# Changing a minibinder for a Rhodospirillales phosphatase

The target is a serine/threonine protein phosphatase from Rhodospirillales.

Target sequence: MATAHSEVFGRLEWARRVWCLGAIHADLARLTGVHDALAARLRPGDRLVYLGNMIGHGPAAVDTIDELLAFRRHFLALPGMEPWDIVHLRGAQEEMWTKLAQLQFAPNPREVLAWMIGQGVGATIRSYGIDPDSGFGHCRDGVLAITRWTARLMQAVHDRPGHDEILSGLRRYATTGPAGLLFVNAGLDTGRPLSEQRDTFWWGSGTGFPAEGPAYGDFRLIVRGFDRAGGGPRLGPHRATVDGGCGFGGKLVAACFEPDGTVADWLEI

Starting binder: MKLGKRAKKMMEKGMTEEQVRIAALKYVLLKSGVIKDIDDVSDEEVDELLESNDIDDDDEFFFKIAFLMGE

Every structure and outcome here is computed, and no affinity has been measured.

## The aromatic pair on helix 4

True or false: F61→W with F62→Y would cost the binder some binding.

Prediction: true, by a wide margin. In the parent, F61 rests against target E95, K99, M116 and W203, and F62 against target K99, Q102, L103, A106 and V112. The mutant cannot be placed reliably, perhaps because these partly greasy sites reject extra bulk or polarity.

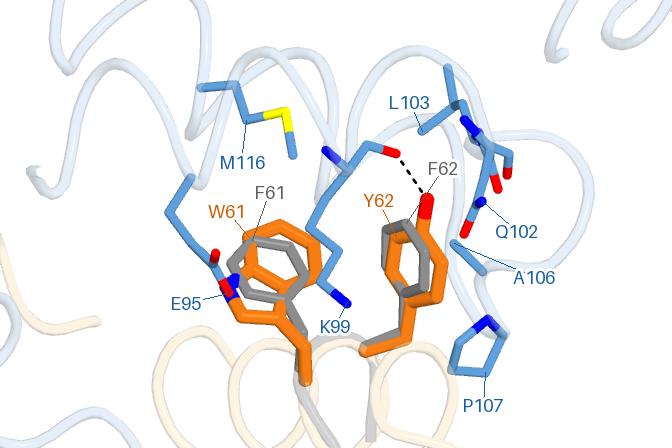
F61→W and F62→Y near target K99, Q102 and M116, with old side chains gray, new ones orange and target residues blue. Only one of the repeated predictions is pictured each time, with dashes for its possible hydrogen bonds; only those that persist from model to model count as bonds in the text.

What are F61→Y and K64→M likely to do to binding?

Prediction: diminish it sharply. Tyrosine brings a hydroxyl toward target M116 and W203, while methionine cannot keep K64's salt bridge to target D199. Either could explain why no dependable binding position emerges.

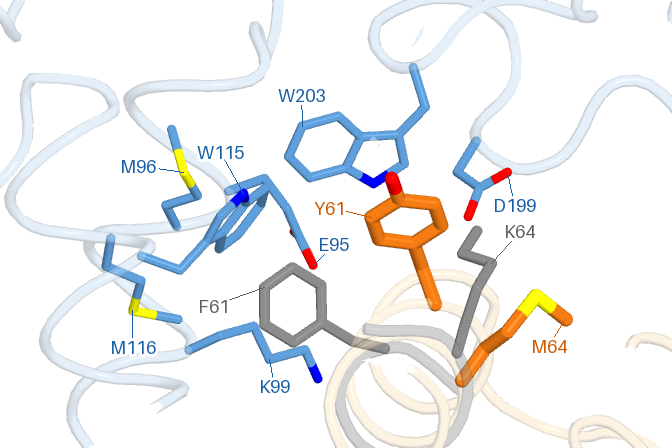
F61→Y and K64→M with target K99, M116, D199 and W203.

## Helix 3, the N-terminus and their neighbors

What's the binding verdict on D47→Q with A66→Q?

Prediction: unfavorable, with much weaker binding and an uncertain placement. Neutral glutamine gives up D47's salt bridge to target R192. Binder A66 only grazes target P107 and N108, and a longer side chain might crowd that loop.

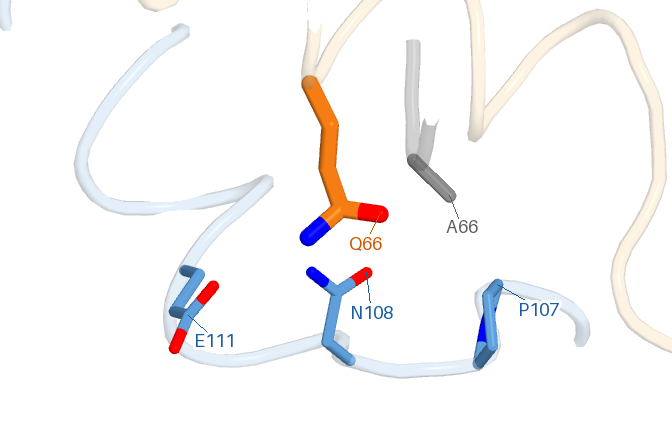
A66→Q beside target P107, N108 and E111.

A basic question: what do K2→I and D47→L do to affinity?

Prediction: raise it greatly. K2 hardly reached target W115 and Q119, whereas I2 nestles against target W115 and W203, a natural setting for a hydrocarbon side chain. Binder M1 trades its packing against those rings for a backbone hydrogen bond to W203. L47 still leans on target R192 without the salt bridge, so that bridge appears dispensable here. This mutant becomes the parent.

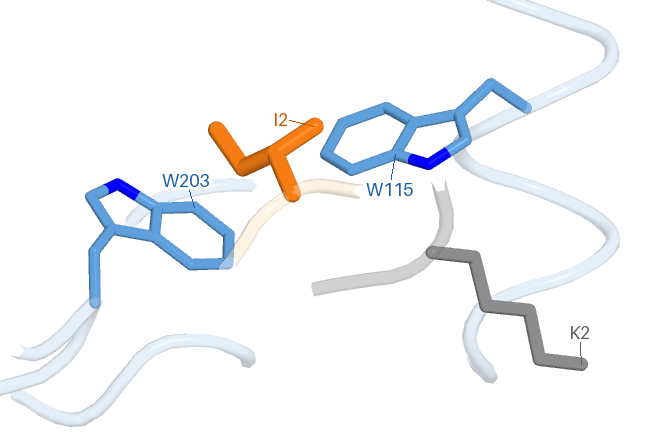
K2→I beside target W115 and W203, with the old binder laid onto the new pose.

True or false: L3→A with E60→H would weaken binding.

Prediction: true, severely, and the model finds no convincing fit. Binder L3 only brushes target W115, but E60 forms a salt bridge with target R198. Histidine cannot supply that negative charge, though the smaller alanine might also unsettle the binder's N-terminus.

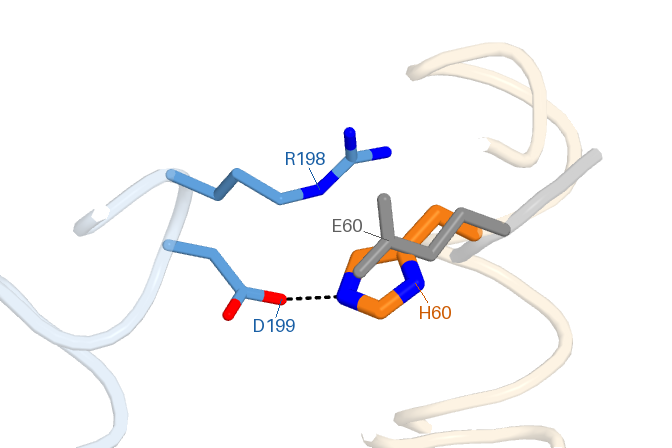
E60→H near target R198 and D199.

## Along the face of helix 4

What are F61→R and F62→L likely to do to binding?

Prediction: greatly diminish it. The parent's F61 lies against target K99 and M116, and F62 against target K99, Q102 and A106. Arginine would bring positive charge near that lysine, and leucine lacks a ring's broad face. Either may underlie the unresolved placement.

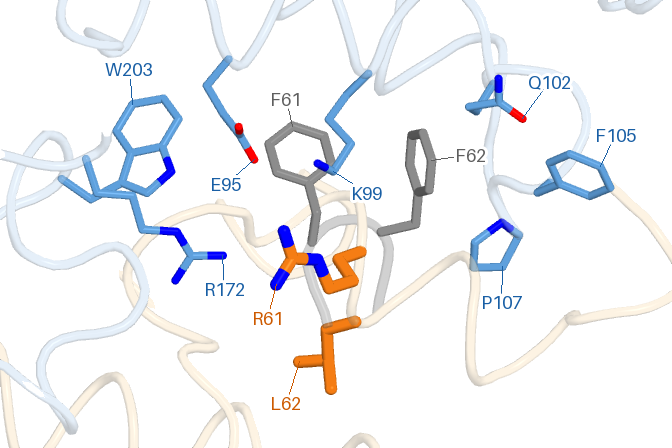
F61→R and F62→L near target E95, K99 and Q102, with the mutant laid onto the earlier design's pose.

What's the verdict on D58→Y with A66→G?

Prediction: unfavorable, with far weaker binding and no trustworthy pose. Tyrosine removes D58's salt bridge to target K99. Glycine removes the methyl group that now touches target P107, and it also tends to loosen helices.

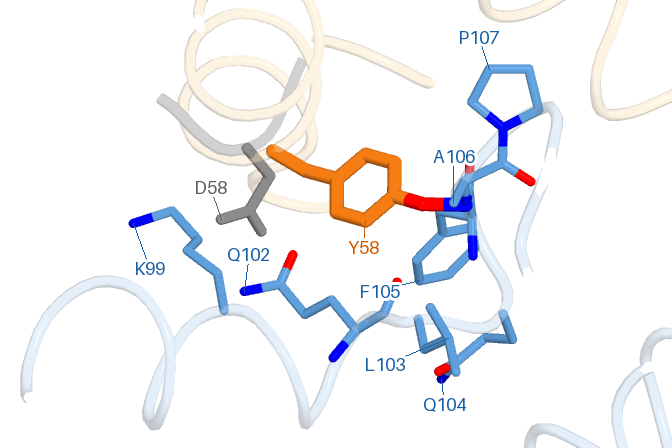
D58→Y beside target K99, Q102 and L103.

What do F62→Y and F63→V do to affinity?

Prediction: reduce it steeply, leaving the complex ill-defined. Valine is probably a poor substitute for F63's ring against target P107. Tyrosine again adds a hydroxyl where F62 meets target Q102 and A106, but both mutants with Y62 carry a second change, so its role remains uncertain.

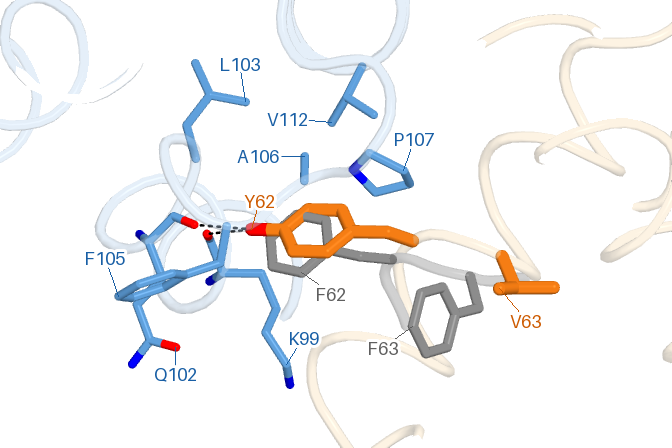
F62→Y and F63→V among target K99, Q102, A106 and P107.

## Helix 2 and the charged patch

True or false: E17→T with K64→V would cost some binding.

Prediction: true, and the loss is large. T17 keeps E17's contact with target G206 and adds a hydrogen bond to its backbone. V64, however, loses the salt bridge to target D199 and makes no lasting contact. Binder R21 picks up D199, while E18 slips off target G206 and I65 off target V112. Both mutants lacking K64 fare badly, suggesting that its charge matters.

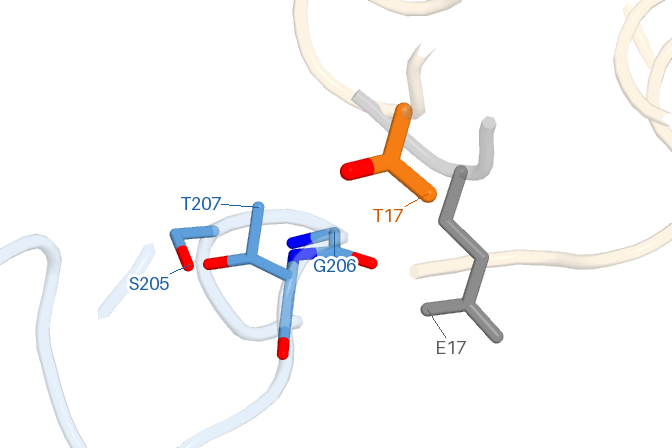
E17→T beside target S205, G206 and T207.

What are K9→E and E60→A likely to do to binding?

Prediction: diminish it heavily, with no settled placement. Binder K9 has no persistent target contact, whereas alanine removes E60's salt bridge to target R198. That makes the missing acid the likelier cause, though reversing a charge in helix 1 could disturb the binder itself.

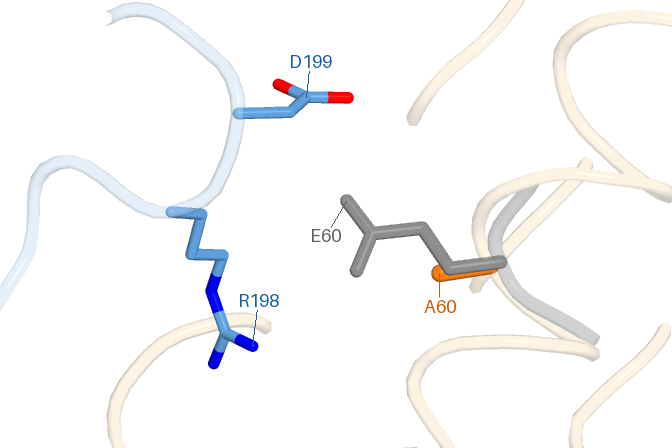
E60→A near target R198 and D199.

What's the binding verdict on E18→L with L50→F?

Prediction: favorable, with stronger binding. L18 keeps E18's contact with target G206 and adds a hydrogen bond between their backbones. L50 scarcely reached target R198, but F50 lies against it, and aromatic rings often pair well with arginine. Binder R21 gains a hydrogen bond to the backbone of target S205, while E51 loses its salt bridge to R198. Both changes carry into the new parent.

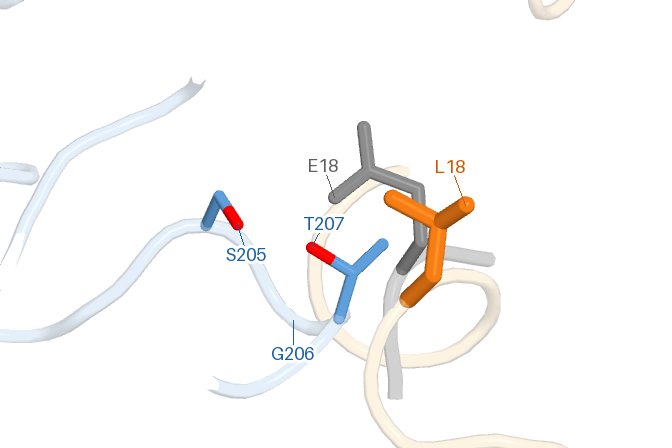
E18→L beside target S205, G206 and T207.

## Around the target's tryptophans and arginines

What do I2→Y and E51→V do to affinity?

Prediction: reduce it drastically, and the pose becomes unreliable. Tyrosine may be too large for I2's spot against target W115 and W203. Binder E51 touches target E196, and valine would shorten that reach while suiting a helix less well.

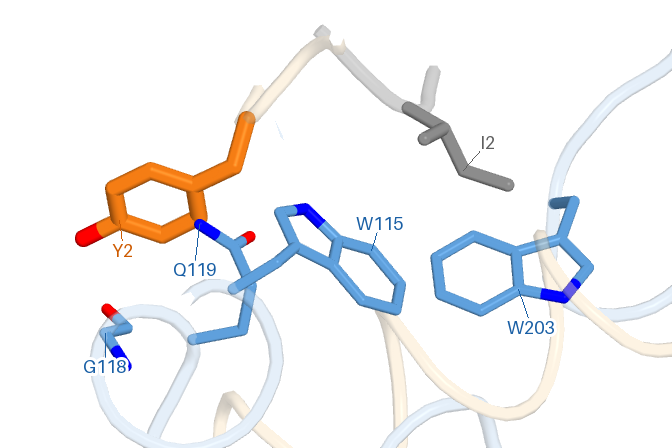
I2→Y near target W115 and W203, with the mutant laid onto the earlier design's pose.

True or false: E17→W with L47→K would weaken binding.

Prediction: true, very much so. The parent's E17 touches target G206 and forms a salt bridge with target R228, which tryptophan cannot do. Lysine puts positive charge where L47 meets target R192. Either could account for the lack of a credible complex.

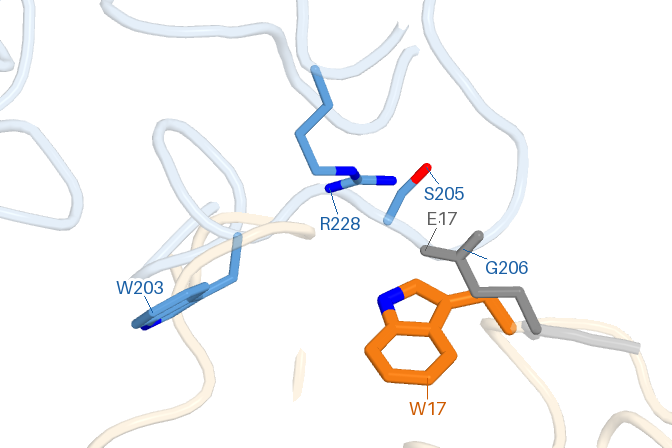
E17→W near target G206 and R228, with the mutant laid onto the earlier design's pose.

What are M1→S and R21→M likely to do to binding?

Prediction: diminish it substantially, leaving the placement in doubt. Binder M1 only skims target W203 and R228 in this parent. R21 rests on target S205 and hydrogen-bonds to its backbone, a polar role that methionine is poorly equipped to fill.

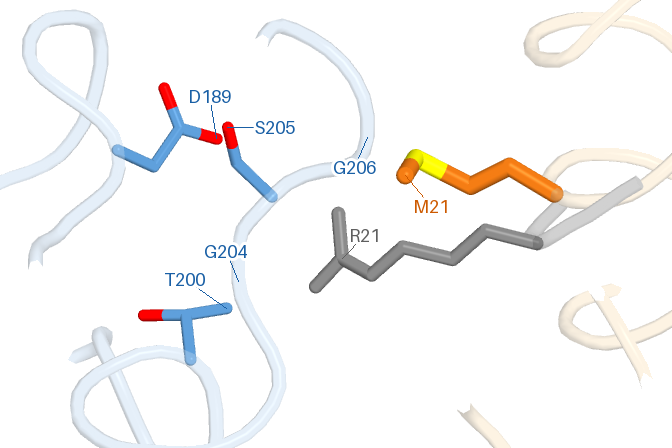
R21→M near target G204, S205 and G206, with the mutant laid onto the earlier design's pose.

What's the verdict on L47→E with M69→L?

Prediction: favorable, with tighter binding. E47 keeps L47's contact with target R192 and adds salt bridges to R192 and R198, plausibly helped by a longer reach than the original aspartate. M69 touched target W115, and the branched L69 also meets target E111 and V112. Binder E51 regains its bridge to R198, although R21 loses its hydrogen bond to target S205. Both changes stay, and the credit cannot be divided.

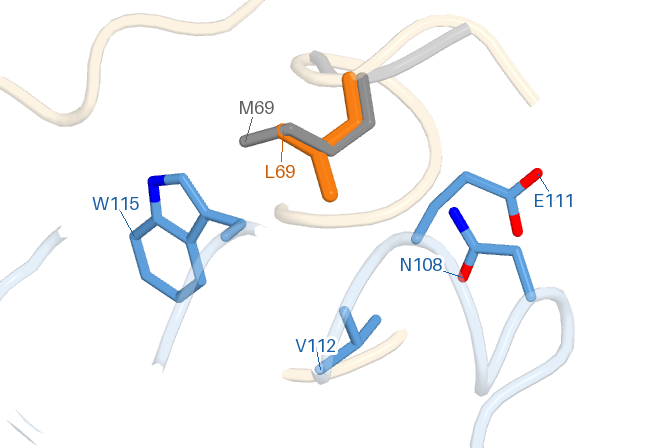
M69→L beside target E111, V112 and W115.

## What the target wants

The best design carries K2→I, E18→L, D47→E, L50→F and M69→L, and is predicted to bind far better than the starting binder.

Final binder: MILGKRAKKMMEKGMTELQVRIAALKYVLLKSGVIKDIDDVSDEEVEELFESNDIDDDDEFFFKIAFLLGE

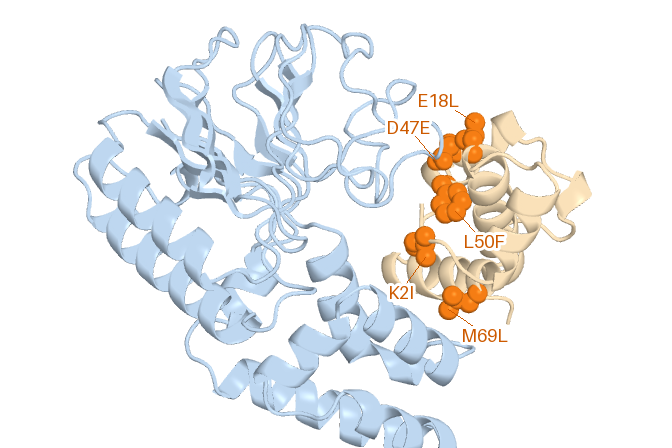
The whole final complex, with the target pale blue, the binder pale orange and side chains that differ from the start as orange spheres.

Since every mutant pairs two changes, these preferences are inferences. The predictions favor aliphatic side chains at binder positions 2, 65 and 69 around target W115. They favor keeping phenylalanine at binder 61 and 62, against target K99, Q102 and M116, and at 63, near target P107.

Around target R192 and R198, the predictions favor binder E47, F50, E51 and E60, although leucine also serves at 47. Binder D58 pairs with target K99, and binder K64 with target D199. Binder E17, L18 and R21 follow the target's S205–T207 loop.

The predictions argue against replacing the helix 4 phenylalanines, removing the charges at binder 17, 21, 58, 60 or 64, or placing tyrosine at 2 or lysine at 47. Position 66 seems best left as alanine.